# Designing a minibinder for a Knr4/Smi1-like protein

The target is a Knr4/Smi1-like domain-containing protein from Burkholderiaceae.

Target sequence: MTEAAPEWFAAWFKSKFQMPVPEAFGDYLSKHPNGLWSQAGSLWKADDIIDATEERDLQDKGVCMIGTTAFEAIFLLRARDGRVFAVDKFDYSQVDAWFSGLDSCICLLDFEEVPARQG

Starting binder sequence: SYEEVFDRQLERLEELKKRASTEEEKESYRAIYSFYKYAWEKFDAFYKAYKRTGGDRELLIASLRFYTRIIQREINKLEALIEENRRRRN

Predicted complex (target, then binder):
Amino acid sequence: MTEAAPEWFAAWFKSKFQMPVPEAFGDYLSKHPNGLWSQAGSLWKADDIIDATEERDLQDKGVCMIGTTAFEAIFLLRARDGRVFAVDKFDYSQVDAWFSGLDSCICLLDFEEVPARQG
Amino acid sequence: SYEEVFDRQLERLEELKKRASTEEEKESYRAIYSFYKYAWEKFDAFYKAYKRTGGDRELLIASLRFYTRIIQREINKLEALIEENRRRRN
Repeated sequence: MTEAAPEWFAAWFKSKFQMPVPEAFGDYLSKHPNGLWSQAGSLWKADDIIDATEERDLQDKGVCMIGTTAFEAIFLLRARDGRVFAVDKFDYSQVDAWFSGLDSCICLLDFEEVPARQG
Repeated sequence: SYEEVFDRQLERLEELKKRASTEEEKESYRAIYSFYKYAWEKFDAFYKAYKRTGGDRELLIASLRFYTRIIQREINKLEALIEENRRRRN
């Protein structure tokens, strides 16, 4: 069962991209508020995604920066269709991989919960 | 095949290990090799599951593309670093 993104994130996403949050992205944001991790990289929590995207004005390119790969390339999520791209940090035309959605990316790269803060 | 890609990447890594001389080059080699080992173990597990069950070919291909492309880019960057450093010494 998919869950919708938190309302505050959905409002931000709509304001920046004039699109609803893609279904798989919303489900990720709702189910994994602390992000996900694997040997292949990291996927960030919602406020870090907002910060990284705005810092780099990536909304002007129709994408969110949602995490990093191993060796510090980046994961971009395209707002119009929810497709995910692994690209070079300095040249986004250098695409390492693409996934039909964030759910495929999570499954294929074995992302798992970041341990909750202890104590 | 992706098995052949991984084999060629290992051969290049073995050659780069011999050529790496600075600490920066050696650290890069170790990081790439560690990721290569992880990726190969992942590929082996996926391939065995795929053969047993007839799983989703597109899932296997997407995963393999991700790993092999990152490894290849990092190998190429390390080779360029080694060559640049050798030119500066000469």

All structures and binding outcomes here are computed predictions, not measurements.

## Candidate 1: F46Q/F66Y/R69N

Binder Phe46, on helix 2, has no stable target contact. On helix 3, Phe66 nestles among target Ala40, Thr69, Phe75, Ala86, Ala97 and Leu109, while Arg69 touches target Asp96 and hydrogen-bonds to the Val95 backbone. Would you expect these replacements to destabilise the complex?

Prediction: No, the complex is likely much more stable. Gln46, Tyr66 and Asn69 hydrogen-bond to the target backbone at Leu108, Ala40 and Asp96 respectively, and the ring at 66 keeps its neighbours. These bonds may explain the gain, though their contributions cannot be separated. All three replacements carry forward as the best design so far.

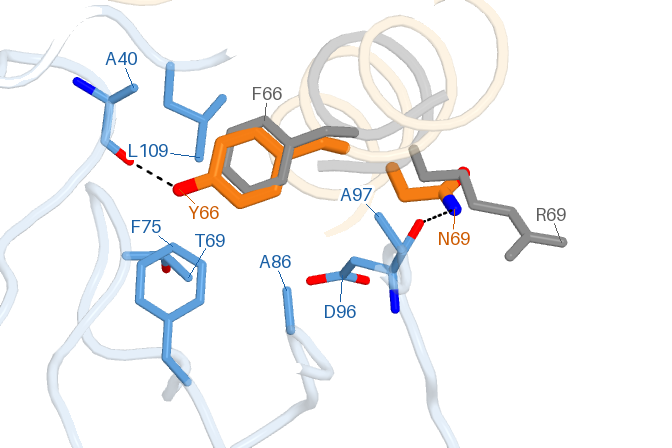
F66Y and R69N, old side chains gray and new ones orange, with target residues including Ala40, Phe75 and Asp96 in blue. Dashes in these pictures mark polar contacts in a single prediction; the discussion ignores those that don't recur across predictions.

## Candidate 2: R65H/N69D/R73K

On binder helix 3, Arg65 grazes target Asp96 and Trp98, Asn69 bonds to the Asp96 backbone, and Arg73 forms salt bridges with target Asp88 and Asp96. Does this variant represent an improvement in binding?

Prediction: No, a likely regression. Lys73 keeps both bridges, His65 stays peripheral, and binder Lys77 gains a bridge to target Glu72. However, Asp69 loses the backbone bond and puts a negative charge beside target Asp96, a plausible cost.

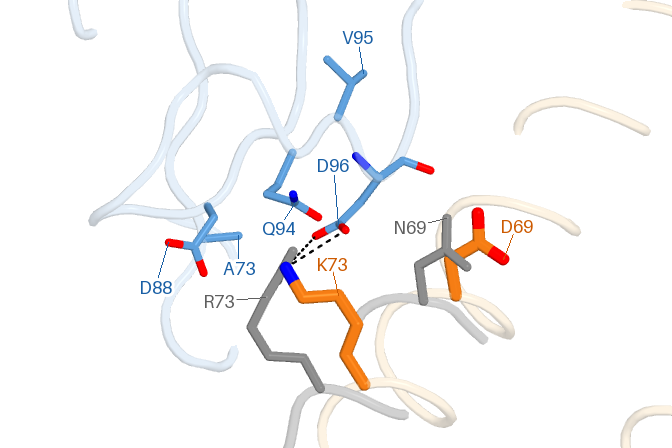
R73K and N69D with target Asp88, Val95 and Asp96.

## Candidate 3: F35L/Y38L

On binder helix 2, Phe35 rests against target Gln39, Ala70 and Phe71, and Tyr38 against target Gln39 and Ala40. What is the expected binding outcome of making both leucine?

Prediction: Probably greatly diminished binding. The binder cannot be placed reliably on the target. Leucine is still hydrophobic, so this surface may need the broad, flat shape of a ring.

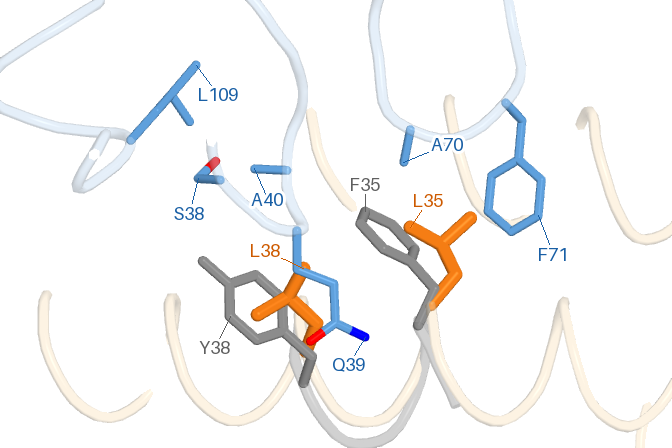
F35L and Y38L laid onto the earlier design's pose, near target Gln39, Ala40 and Phe71.

## Candidate 4: Y38I/Q46Y/N69Y

Binder Tyr38 covers target Gln39 and Ala40, while Gln46 and Asn69 bond to the target backbone at Leu108 and Asp96. With these replacements, would you call the binder stronger or weaker?

Prediction: Much weaker in the model, with no dependable binding arrangement. Bulky tyrosines may be unable to reproduce the amides' hydrogen bonds, and losing the ring at 38 could add to the cost.

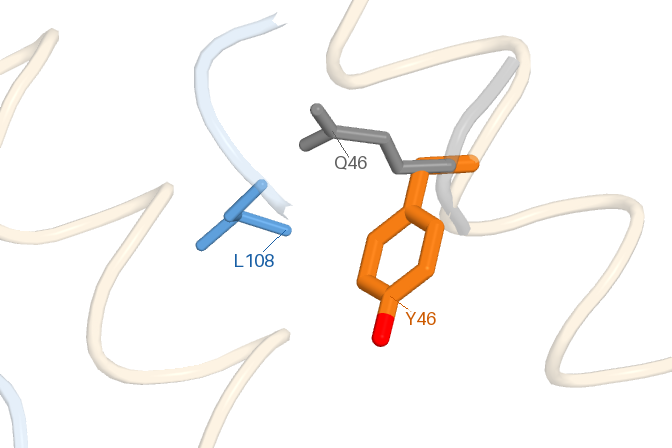
Q46Y laid onto the earlier design's pose, beside target Leu108.

## Candidate 5: Y38V/A62E/E74K

Binder Tyr38 meets target Gln39 and Ala40; on helix 3, Ala62 touches target Phe99 and Glu74 touches target Phe71. Would swapping the best design so far for this variant improve our hit?

Prediction: No, a large predicted setback. The binder's placement becomes uncertain. A charge at 62 may suit its hydrophobic surroundings poorly, although either other replacement could be responsible.

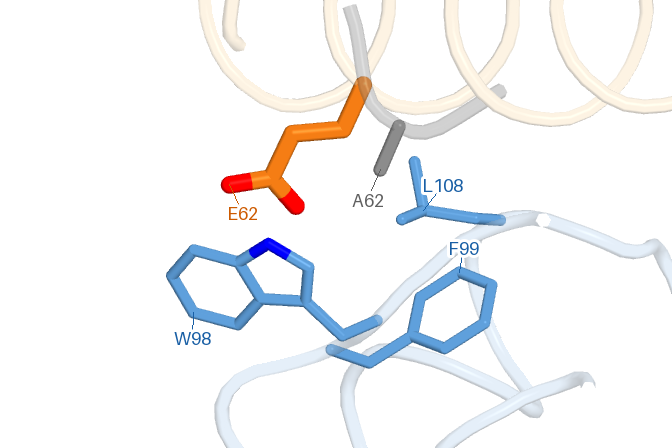
A62E with target Trp98, Phe99 and Leu108.

## Candidate 6: F35I/Y66R/E74I

Binder Phe35 and Glu74 both contact target Phe71, and Tyr66 fills the target pocket that includes Phe75, Ala86 and Leu109. Would you expect these replacements to destabilise the complex?

Prediction: Yes, the complex is likely severely destabilised. No trustworthy arrangement emerges. Arginine would bring charge into a largely nonpolar pocket, probably a heavy penalty alongside losing the ring at 35.

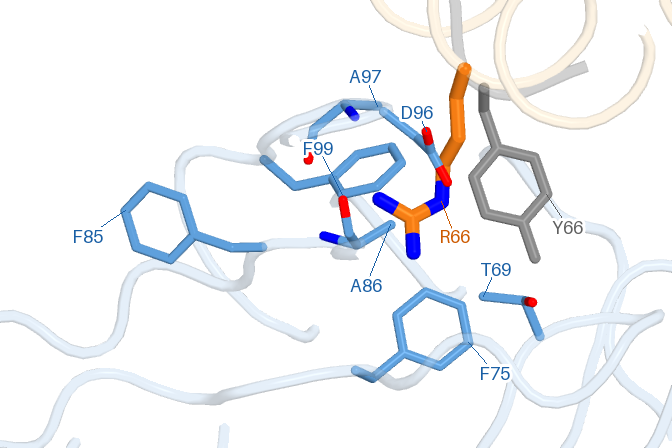
Y66R laid onto the earlier design's pose, among target Phe75, Ala86 and Ala97.

## Candidate 7: R65V/N69S

Binder Arg65 only brushes target Asp96 and Trp98, whereas Asn69 hydrogen-bonds to the Asp96 backbone. Does this variant improve binding?

Prediction: No, a regression is expected. Val65 makes little contact, Ser69 touches target Asp96 without the bond, and binder Tyr66 loses its packing against target Ala40. Serine may be too short to stand in for asparagine.

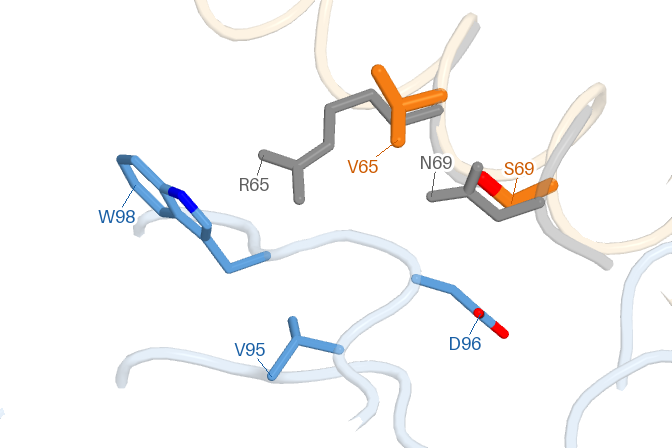
N69S and R65V with target Val95, Asp96 and Trp98.

## Candidate 8: Y38S/K42Q/A62M

On binder helix 2, Tyr38 lies against target Gln39 and Ala40, and Lys42 pairs with target Asp110. Binder Ala62 touches target Phe99. What binding outcome is expected?

Prediction: Probably diminished binding. Met62 spreads across target Ala97, Trp98 and Phe99, but Ser38 hardly reaches target Gln39, and Gln42 touches Asp110 without a salt bridge. The helix 2 losses plausibly outweigh any benefit from methionine.

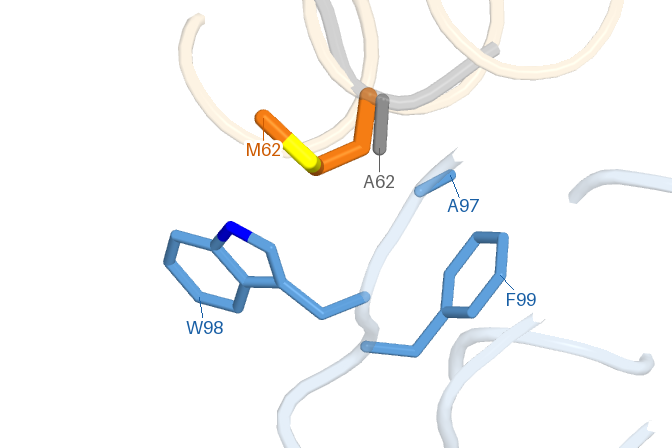
A62M with target Ala97, Trp98 and Phe99.

## Candidate 9: A31S/R73Y

Binder Ala31, on helix 2, skims target Phe71, while Arg73 bridges target Asp88 and Asp96. Would these replacements make a stronger or weaker binder?

Prediction: Likely far weaker. The model finds no convincing placement. Tyrosine cannot supply a positive charge to the two aspartates, making it a likelier cause than the small change at 31.

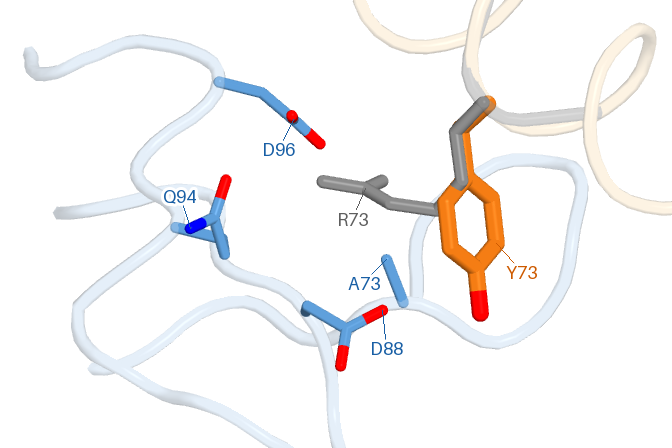
R73Y laid onto the earlier design's pose, near target Asp88 and Asp96.

## Candidate 10: F35L/K77H

Binder Phe35 contacts target Gln39, Ala70 and Phe71; Lys77, on helix 3, only just reaches that same Phe71. Would adopting this variant improve our hit?

Prediction: No, a major setback is predicted. Leu35 keeps target Ala70 and Phe71 and trades Gln39 for Ala40, against which binder Tyr66 stops packing. His77 has no lasting contact, while binder Ala31 settles against target Phe71. A poorer fit without the ring is plausible, but these modest shifts do not explain so large a drop.

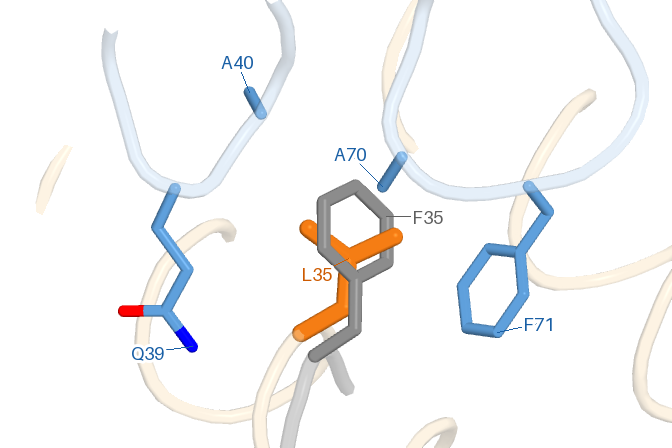
F35L with target Gln39, Ala40, Ala70 and Phe71.

## Candidate 11: S63A/N69I

On binder helix 3, Ser63 touches target Leu108 and Asn69 bonds to the target's Asp96 backbone. Would you expect these replacements to destabilise the complex?

Prediction: Yes, the complex is likely destabilised. Ala63 loses steady contact, and Ile69 touches target Asp96 with a side chain that cannot hydrogen-bond. Binder Ala62 also stops packing against target Phe99. The missing bond at 69 is again a possible cause.

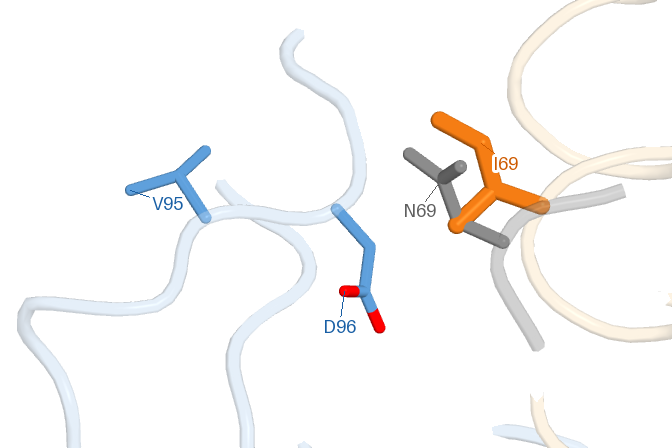
N69I with target Val95 and Asp96.

## Candidate 12: Q46M/L59Y/E74W

Binder Gln46 bonds to the target's Leu108 backbone. On helix 3, Leu59 rests on target Ser104 and Leu108, and Glu74 on target Phe71. Does this variant represent an improvement in binding?

Prediction: No, a large predicted regression. Tyr59 adds a hydrogen bond to target Ser104 and Trp74 still meets target Phe71, but Met46 loses its bond and nearly all contact. That loss, or the added bulk at 59 and 74, may be responsible.

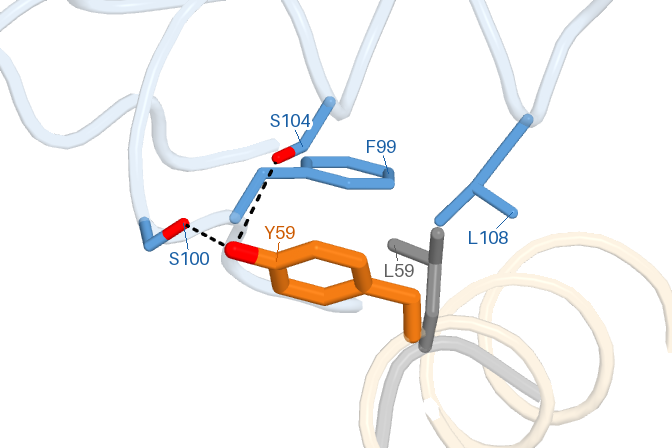
L59Y with target Phe99, Ser104 and Leu108.

## Candidate 13: A31M/F35V

Binder Ala31 lightly touches target Phe71, and Phe35 lies across target Gln39, Ala70 and Phe71. What is the expected binding outcome?

Prediction: Probably sharply diminished binding, with the bound position unresolved. Valine is short and a poor helix former, so it probably cannot replace the ring, and methionine one turn away does not appear to compensate.

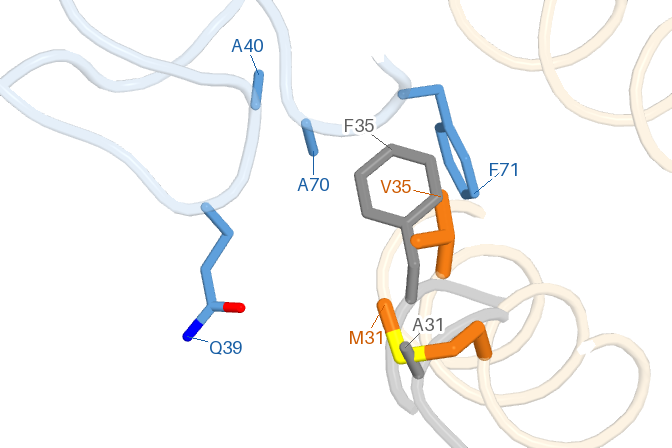
F35V and A31M with target Gln39, Ala70 and Phe71.

## Candidate 14: Y38N/A62T

Binder Tyr38 sits against target Gln39 and Ala40, and Ala62 against target Phe99. With both replaced, would you call the binder stronger or weaker?

Prediction: Likely weaker. Thr62 adds contact with target Leu108, but Asn38 retains only target Gln39. Binder Phe35, Leu59 and Tyr66 each lose some packing too. The ring at 38 may help seat the surrounding interface.

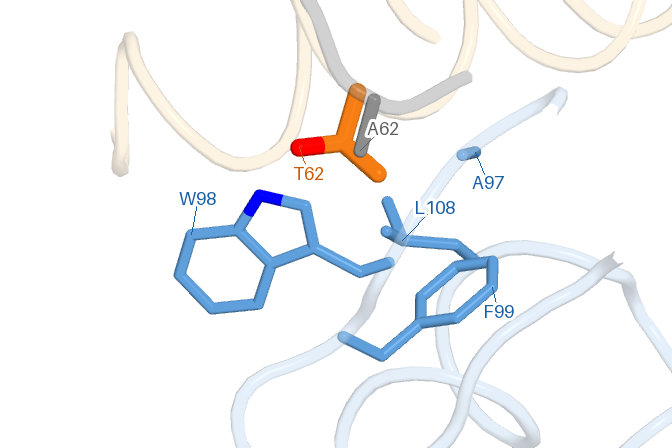
A62T with target Trp98, Phe99 and Leu108.

## Candidate 15: A62M/R65S

Binder Ala62 touches target Phe99, and Arg65 grazes target Asp96 and Trp98. Would swapping the best design so far for this variant improve our hit?

Prediction: Yes, a predicted improvement. Met62 extends along the target strand at Ala97, Trp98 and Phe99. Ser65 and the backbone of binder Tyr66 both gain hydrogen bonds to the target's Asp96 backbone. Together, the replacements may fit helix 3 more snugly against this strand, without candidate 8's losses on helix 2. Both carry forward into the best design so far.

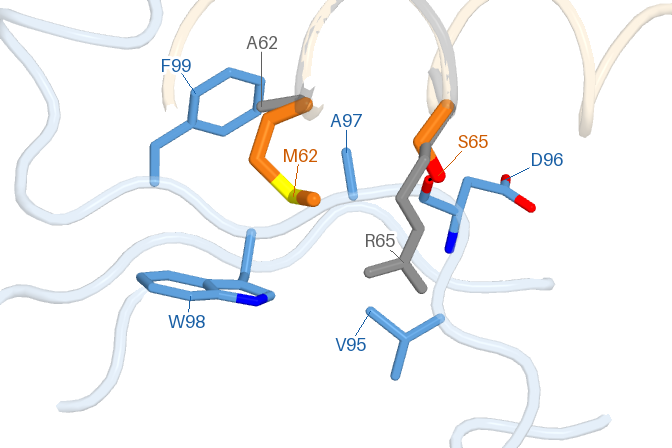
A62M and R65S with target Asp96, Ala97, Trp98 and Phe99.

## Candidate 16: Q46Y/Y66W/I70K

Binder Gln46 bonds to the target's Leu108 backbone, Tyr66 occupies the pocket, and Ile70, on helix 3, leans on target Phe71. Would you expect these replacements to destabilise the complex?

Prediction: Yes, probably severely. The modelled placement is unreliable. Tryptophan may overfill the pocket, lysine puts charge at a hydrophobic contact, and tyrosine may forfeit the bond at 46.

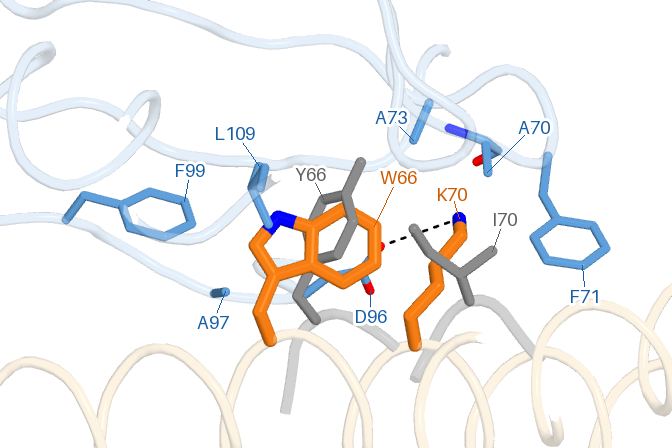
Y66W and I70K with target Phe71, Ala97 and Leu109.

## Candidate 17: Q46M/R73A/E74H

Binder Gln46 bonds to target Leu108, Arg73 pairs with target Asp88 and Asp96, and Glu74 contacts target Phe71. Does this variant improve binding?

Prediction: No, a steep regression is expected, and no clear binding arrangement remains. Alanine cannot form the salt bridges and methionine lacks glutamine's amide, so polar anchors on both helices are probably lost.

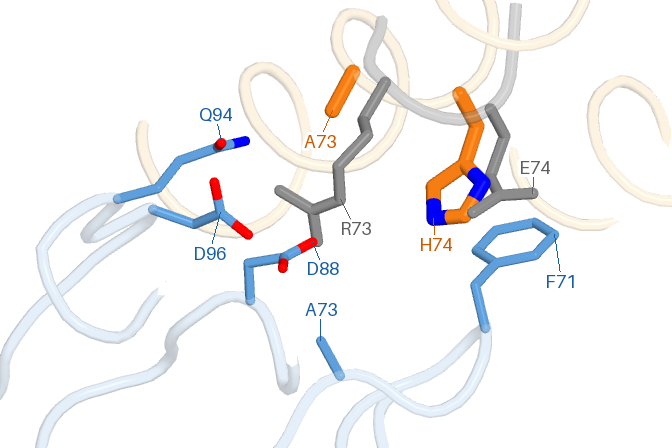
R73A and E74H with target Phe71, Asp88 and Asp96.

## Candidate 18: Y38Q/E74N

Binder Tyr38 covers target Gln39 and Ala40, while Glu74 lies against target Phe71. What binding outcome is expected from these two amides?

Prediction: Probably greatly diminished binding. Gln38 keeps only target Gln39, Asn74 still meets target Phe71, and binder Lys77 gains a salt bridge to target Asp88. The missing ring may matter, but the contacts do not account for the size of the loss.

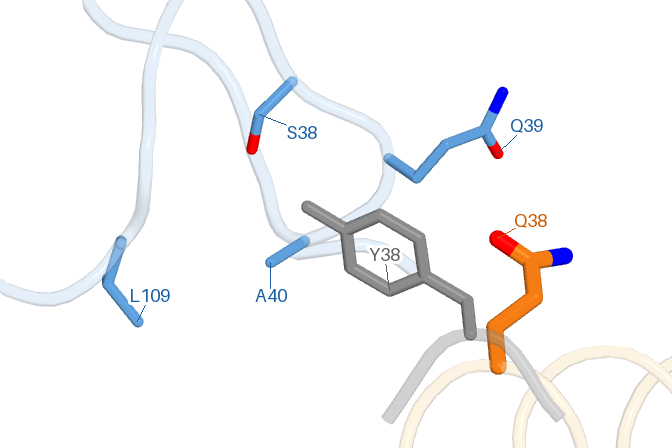
Y38Q with target Gln39, Ala40 and Leu109.

## Candidate 19: T53E/M62A/Y66F

Binder Thr53, on helix 2, has no persistent target contact. Met62 spans target Ala97 to Phe99, and Tyr66 fills the pocket while bonding to the target backbone at Ala40 and Asp96. Would these replacements make a stronger or weaker binder?

Prediction: Neither; predicted binding is comparable to before. Glu53 makes no steady contact, Ala62 touches only target Phe99, and Phe66 keeps the pocket contacts without either bond. Unless Glu53 compensates indirectly, neither the methionine nor the tyrosine hydroxyl seems essential. These replacements are not carried forward.

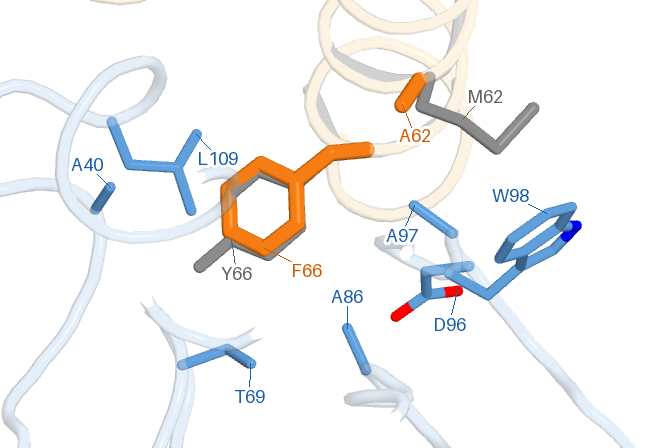
Y66F and M62A with target Ala40, Asp96, Ala97 and Trp98.

## The best design overall

Candidate 15 ranks best, carrying F46Q/A62M/R65S/F66Y/R69N relative to the start. It is predicted to bind far better than the starting design, and its interface is modelled with confidence.

Final sequence: SYEEVFDRQLERLEELKKRASTEEEKESYRAIYSFYKYAWEKFDAQYKAYKRTGGDRELLIMSLSYYTNIIQREINKLEALIEENRRRRN

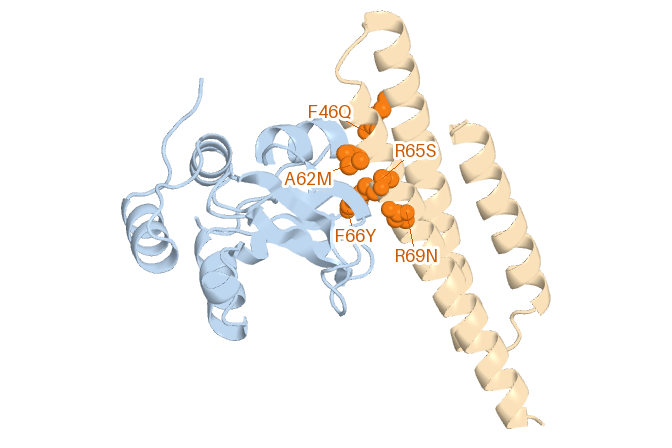
The final complex, with the target pale blue, the binder pale orange and side chains that differ from the start as orange spheres.

## What does this target want from a binder?

Every candidate combines replacements, so preferences at single positions are inferred.

On binder helix 3, the predictions favor tyrosine or phenylalanine at 66 for the nonpolar pocket, and a positive charge at 73 for target Asp88 and Asp96. Asn69 and Ser65 offer compact polar groups to the target's Asp96 backbone. Methionine or alanine suits 62, while Leu59 and Ile70 cover target Leu108 and Phe71 respectively.

On binder helix 2, they favor aromatic rings at 35 and 38 against the target loops, lysine at 42 opposite target Asp110, and glutamine at 46 to reach the target's Leu108 backbone.

The predictions argue against removing those rings, neutralising 73, giving up the amides at 46 and 69, or placing charge at 62, 66 or 70. Tryptophan at 66 and replacements of Glu74 also appear only in much poorer candidates, though their own share of the loss is uncertain.